Tuning a minibinder against a LuxR family regulator

The target is a LuxR family transcriptional regulator from Actinomycetes. The site combines an exposed hydrophobic patch on a helix with neighbouring loops rich in charged residues. Everything said here about structures and binding is computed, not measured.

Target sequence: MTVIRVGVVEDHPLFRDGLRNLLAAEGLQVVAESSDVSGIDSIVSAAPDVVVVDLGLPDGTGLDVVRRLRKELSTTRLLVLTMSADGATASRSLAAGAHGHLVKDADPAEVVAAIRSVSAGSVVVGASVADRLHGISDTAAFTPAAEAFPSLTLRERQVLGLVADGWPNSRIATELGLSDKTVSNYVSSILSTLHAPNRAALSGLVREATGR

Starting binder, 94 residues: PASFEDLPRYMDPEDAEYAIELLEELERLLEEGSEEAEERFLETYLYLRRLLLRRVREAHRRGDEERYEFFNELFWGFNEYMQGEYEEYKRRRQ

Predicted complex (target, then binder):
Amino acid sequence: MTVIRVGVVEDHPLFRDGLRNLLAAEGLQVVAESSDVSGIDSIVSAAPDVVVVDLGLPDGTGLDVVRRLRKELSTTRLLVLTMSADGATASRSLAAGAHGHLVKDADPAEVVAAIRSVSAGSVVVGASVADRLHGISDTAAFTPAAEAFPSLTLRERQVLGLVADGWPNSRIATELGLSDKTVSNYVSSILSTLHAPNRAALSGLVREATGR
Amino acid sequence: PASFEDLPRYMDPEDAEYAIELLEELERLLEEGSEEAEERFLETYLYLRRLLLRRVREAHRRGDEERYEFFNELFWGFNEYMQGEYEEYKRRRQ
Repeated sequence: MTVIRVGVVEDHPLFRDGLRNLLAAEGLQVVAESSDVSGIDSIVSAAPDVVVVDLGLPDGTGLDVVRRLRKELSTTRLLVLTMSADGATASRSLAAGAHGHLVKDADPAEVVAAIRSVSAGSVVVGASVADRLHGISDTAAFTPAAEAFPSLTLRERQVLGLVADGWPNSRIATELGLSDKTVSNYVSSILSTLHAPNRAALSGLVREATGR
Repeated sequence: PASFEDLPRYMDPEDAEYAIELLEELERLLEEGSEEAEERFLETYLYLRRLLLRRVREAHRRGDEERYEFFNELFWGFNEYMQGEYEEYKRRRQ
């Protein structure tokens, strides 16, 4: 059995080294690493079998990394890791050319198995994202902290985060198990409480408050 | 600020004690500094990180605002703290 050669794109050095250590213990070889899109030339030169890509890169370039690697490495398989179990993120990853999508709280065995599966030509979506396809969701990564919006309840911040991520009301309603009317009422309440002139302004407020 | 010392207020005391023991183990492993200790450090870090992140997601899923705010703050503080300790460790080992 040949050693699977792995590239890693991850900006958090401790998590990146942790991942390298995990993969090495399981007989996978990390041959190249990068912390952002500007450094992926080393990964391209190494031509690994699989690249693990964190979408949570600080400048929002994770999908750009996926797209570039798909163009430049035709035989390399791509596994995306994210903080969010949200199905839209998984769909965007697959549309960009990824062969798998996992949440970063996946068990080590699941990560290793996913790398082996995508290396063998399978497409992998983790259990958390599969549950999301049935209306069960975990969007914690999108929810702004209470300190940023102290006048909003947790439910209101959940709605705000999804609005700021560009979700239409009907999708938010499905995601949170609410009616379209209830989501519309939440959006109106958030606009009023934050003194925002319109829905589009909410993205800017969240970005300004969270530095994203 | 959220602290590991506050964990017993937000989770079962045995789970809190275990998480605190994991944090203490992380600190001991960086002090030991052998190649084997570093490997165990990285493994234990990923485990504790995963444990905390699952608590954030569980609290969020349930709409438990108090636990969500606590665990979310703790998760990011833990990662910032461990990253700083790890960077200092690596600097000393150059």

The binder's third helix runs from target L14, F15 and N21 to the loop carrying target K104, D105 and D107, with the fourth helix alongside. Every replacement is in the binder, and each trial modifies, and is compared with, the current lead, initially the starting design.

Trial 1 makes E39->P, L46->S, R54->E and E73->A, and ranks far worse. No reliable complex emerges. Binder L46 had covered target F15, and binder R54 had formed a salt bridge with target D107, so a shrunken hydrophobic contact and a reversed charge are both plausible causes.

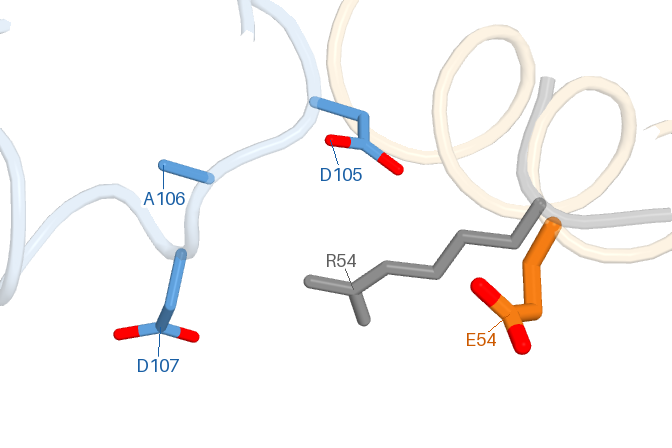
R54->E near target D105, A106 and D107, with the old side chain gray, the new one orange and target residues blue. Throughout, dashed lines are the polar contacts of just the one model drawn; the discussion ignores those that don't recur across predictions.

Trial 2, with L26->A, R49->F, H60->D and Q83->E, ranks better and becomes the current lead. Binder R49 had sat close to the like-charged target K104; phenylalanine removes that charge and lies against target F15, M83 and K104, which probably helps. Binder D60 gives up the histidine's hydrogen bonds to target T143 and Q158, E83 only grazes the target, and position 26 stays outside the interface.

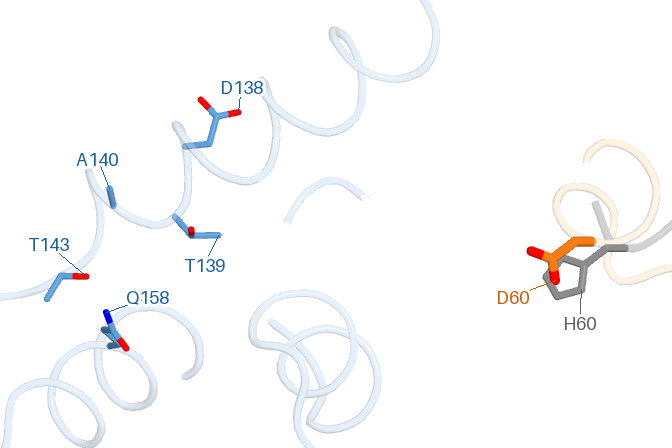
H60->D with target T139, A140, T143 and Q158.

Trial 3 combines F41->A, L42->R, F49->L and R54->F, and is predicted to be severely damaging. The binder cannot be placed with confidence. Its F41 and L42 had covered the target helix from L14 to N21, and its R54 had hydrogen-bonded to the target D105 backbone, a bond the phenylalanine side chain cannot make.

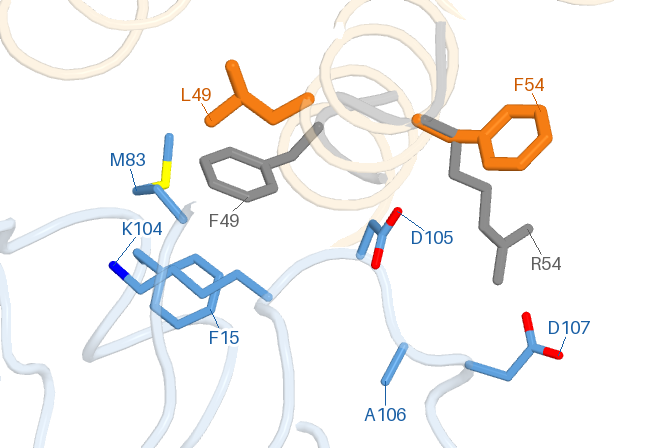
R54->F and F49->L, laid onto the earlier pose, with target F15, M83, K104 and D105.

In trial 4, E39->Q, F49->L, R57->F and K90->Y are predicted to diminish binding sharply, leaving no dependable pose. Binder R57 had supplied a salt bridge to target D105 and a hydrogen bond to target S128. An aromatic ring replaces neither, though the change at binder 49 may also contribute.

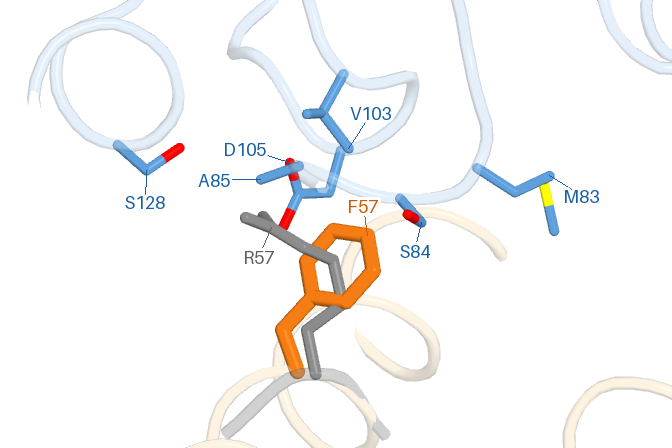
R57->F, laid onto the earlier pose, with target V103, D105 and S128.

Trial 5 brings E39->L, Y45->I, F49->L and N79->T, and ranks much worse, with the docking uncertain. Binder Y45 and F49 had rested on target L14 and F15 respectively. Their substitutes are hydrophobic but smaller, suggesting that this patch needs reach and shape as well as greasiness.

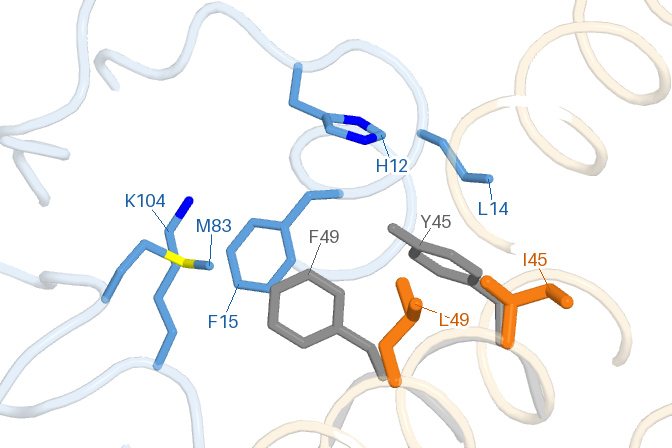
F49->L and Y45->I, laid onto the earlier pose, with target L14, F15 and M83.

Trial 6 introduces E39->Q, F41->Q, R50->I and L53->F, a set predicted to be very harmful. The binder shifts, and none of these positions keeps a consistent contact. Binder F41 had covered target L14, while L53 had fitted against target M83, K104 and D105. Polarity at the former or bulk at the latter could explain the move.

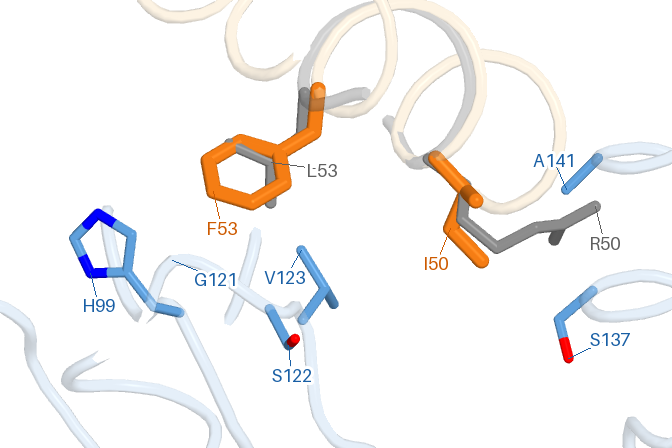
L53->F and R50->I, with the old binder laid onto the new pose, and target H99, S122 and V123.

With E43->A, Y45->R, R54->K and R57->N, trial 7 ranks far worse. Binder R45 still touches target L14, but K54 loses the arginine's backbone hydrogen bond and its salt bridge with target D107. Binder N57 hydrogen-bonds to target D105 and the M83 backbone, yet has no charge to offer. Both arginines may be hard to imitate.

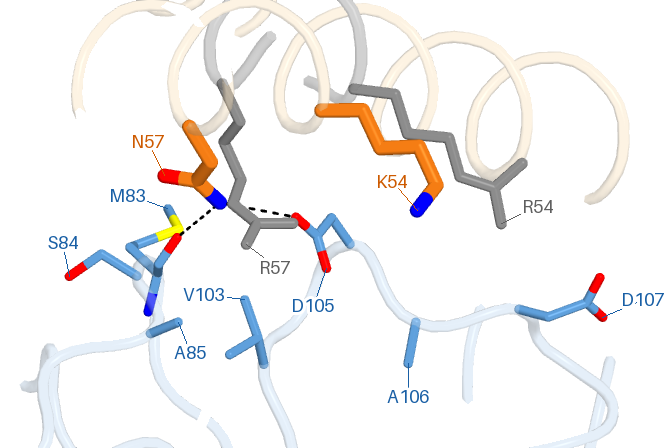
R57->N and R54->K with target M83, S84, D105 and D107.

Trial 8 makes L42->F, L46->F, F49->R and M82->L, and is predicted to diminish binding. The new binder rings keep the leucines' contacts, and F42 adds target L14, but binder E39 loses hold of target N21. Binder R49 hydrogen-bonds to the target K104 backbone while losing target M83 and restoring the like-charge pairing, a likely cost.

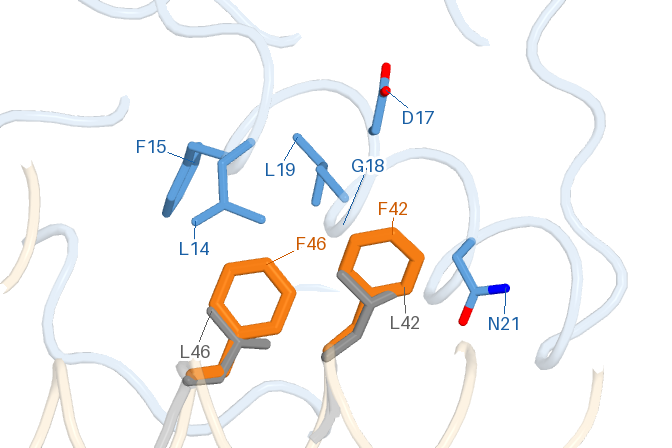
L42->F and L46->F, with the old binder laid onto the new pose, and target L14, F15, G18 and N21.

The replacements of trial 9, E39->M, E43->K, R57->T and Y86->Q, are predicted to be highly damaging. No trustworthy pose remains. Threonine cannot reproduce binder R57's salt bridge to target D105, and glutamine lacks the ring with which binder Y86 covered target L14 and D17.

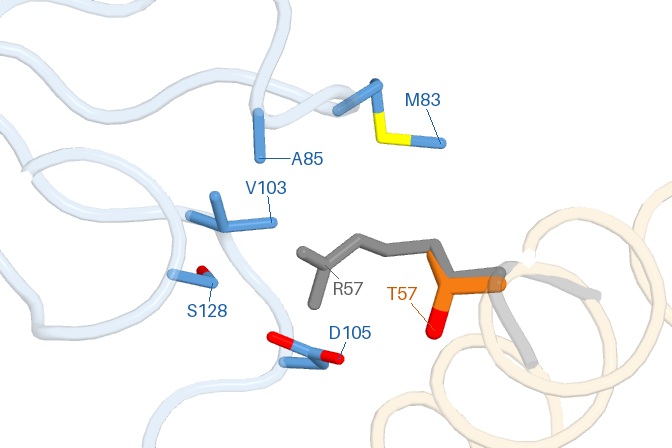
R57->T, laid onto the earlier pose, with target V103, D105 and S128.

Trial 10 applies F49->Y, R54->H, N79->T and K90->Y, and ranks much worse. Binder Y49 gains a hydrogen bond to target K104 but leaves target M83. Binder H54 hydrogen-bonds to target D105, without the arginine's backbone bond or salt bridge. Positions 79 and 90 make no lasting contact. The new hydrogen bonds apparently do not repay the losses.

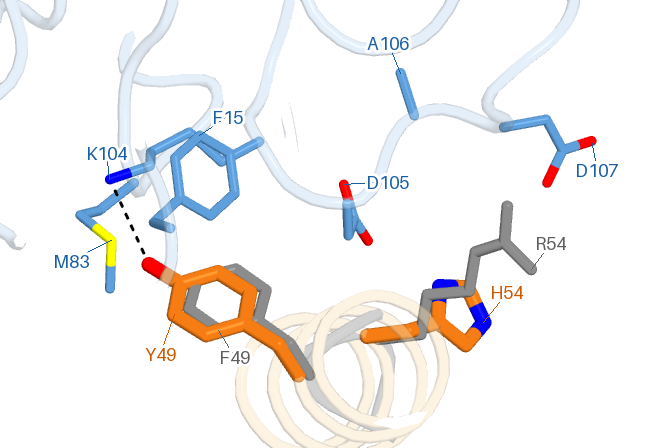
F49->Y and R54->H with target F15, M83, K104 and D105.

In trial 11, F41->L, Y45->K, L46->P and R57->Y are predicted to be very harmful, and placement is unreliable. Both binder rings at 41 and 45 vanish from target L14, as does the charge at 57 facing target D105. Proline, replacing a leucine that covered target F15, may also distort the third helix.

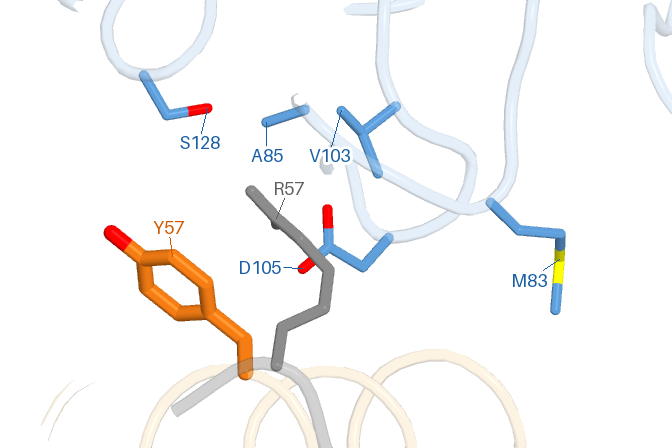
R57->Y, laid onto the earlier pose, with target V103, D105 and S128.

Trial 12 carries Y45->R, F49->I, R50->G and R57->W, and ranks far worse, with no convincing complex. Glycine removes the binder side chain that met target D105 and P108 and tends to loosen helices. The rings over target L14 and F15 and a salt bridge to target D105 go too, so the cause cannot be singled out.

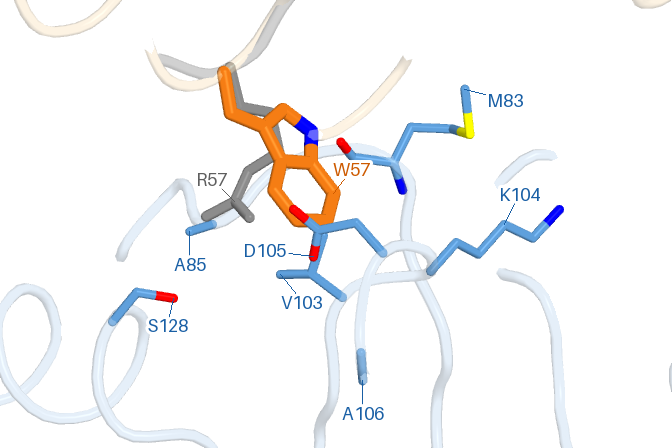
R57->W, laid onto the earlier pose, with target V103, D105 and S128.

For trial 13, E43->P, L53->R, R54->E and N79->A are predicted to diminish binding greatly. The pose is unresolved. In the lead's arrangement, binder R53 would bring positive charge beside target K104, and E54 negative charge beside target D105 and D107. Those mismatches, or another proline in the helix, could be responsible.

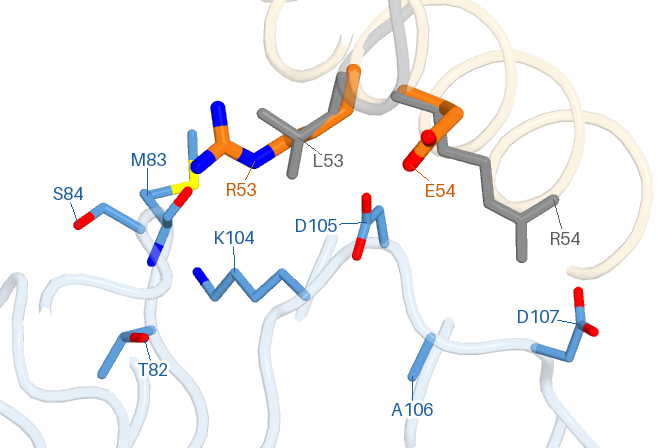
L53->R and R54->E, laid onto the earlier pose, with target M83, K104, D105 and D107.

Trial 14 makes N79->G, E83->D, Y86->W and K90->Y, and ranks worse. Binder W86 preserves the tyrosine's contacts with target L14 and D17, while D83 gains a hydrogen bond to target H12. The contacts do not explain the decline; glycine might destabilise the fourth helix.

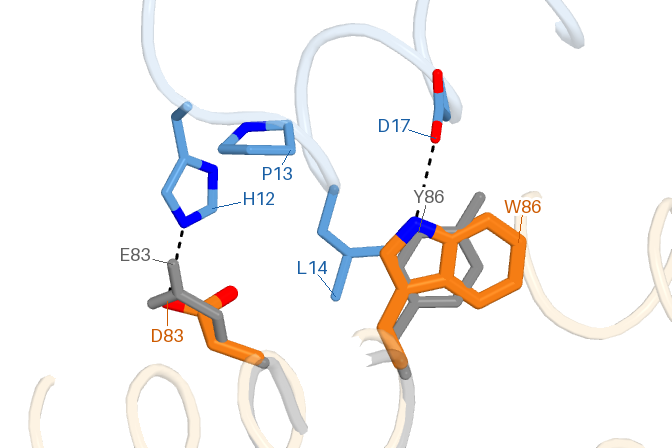
Y86->W and E83->D, with the old binder laid onto the new pose, and target H12, L14 and D17.

Trial 15, with E39->D, Y45->F, R57->T and K90->E, is predicted to be severely damaging and gives no secure pose. The changes at binder 39 and 45, which met target N21 and L14, are conservative, so suspicion falls on losing R57's salt bridge to target D105.

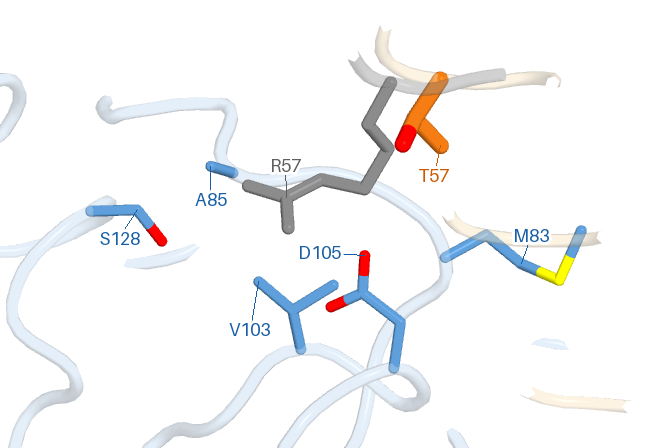
R57->T with target V103, D105 and S128.

Trial 16 combines E39->R, E43->S, R50->F and L53->N, and is predicted to boost binding, becoming the current lead. Binder R50 had touched target D105 and P108; phenylalanine nestles among target F15, K104, A106, D107, P108 and V111. Binder N53 trades leucine's contact with target M83 for a hydrogen bond to the target K104 backbone. Binder R39 keeps the backbone hydrogen bond to target N21, which S43 merely brushes. Binder R54 loses its salt bridge but gains a bond to the target A106 backbone. The better-buried position 50 is a plausible source of the gain, though it is not tested alone.

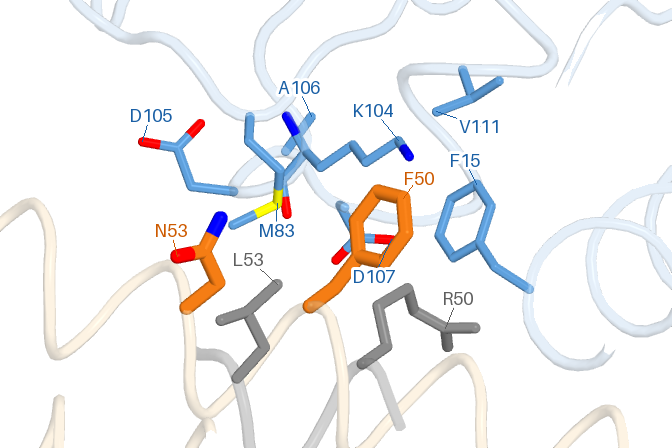
R50->F and L53->N with target F15, K104, D105, D107 and V111.

This design is the best overall. It carries the replacements of trials 2 and 16, ranks better than the start and has a confidently predicted interface.

Final binder: PASFEDLPRYMDPEDAEYAIELLEEAERLLEEGSEEAERRFLSTYLYLFFLLNRRVREADRRGDEERYEFFNELFWGFNEYMEGEYEEYKRRRQ

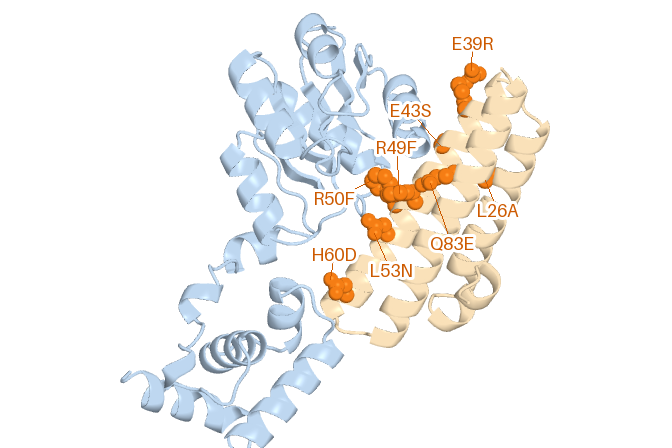
The final complex, with the target pale blue, the binder pale orange and side chains that differ from the start as orange spheres.

Since replacements always come in groups, preferences at single positions are inferences. The predictions favor broad hydrophobic cover of the target helix: aromatic binder residues at 41, 45 and 86 over target L14, with leucines at 42 and 46 beside target G18 and F15. They favor phenylalanines at binder 49 and 50 between target F15 and the loop, while binder F75 and W76 cover target M83.

The loop itself appears to want hydrogen-bond donors and positive charge: binder N53 for the target K104 backbone, and arginines at 54 and 57 around target D105. Every variant replacing either arginine ranks far worse. In the final model, binder R61 supplies the salt bridge to target D105, D60 pairs with target R132, and E83 hydrogen-bonds to target H12. The predictions argue against shrinking the interface rings, placing positive charge against target K104 or negative charge against target D105 and D107, and putting proline or glycine into the binding helices.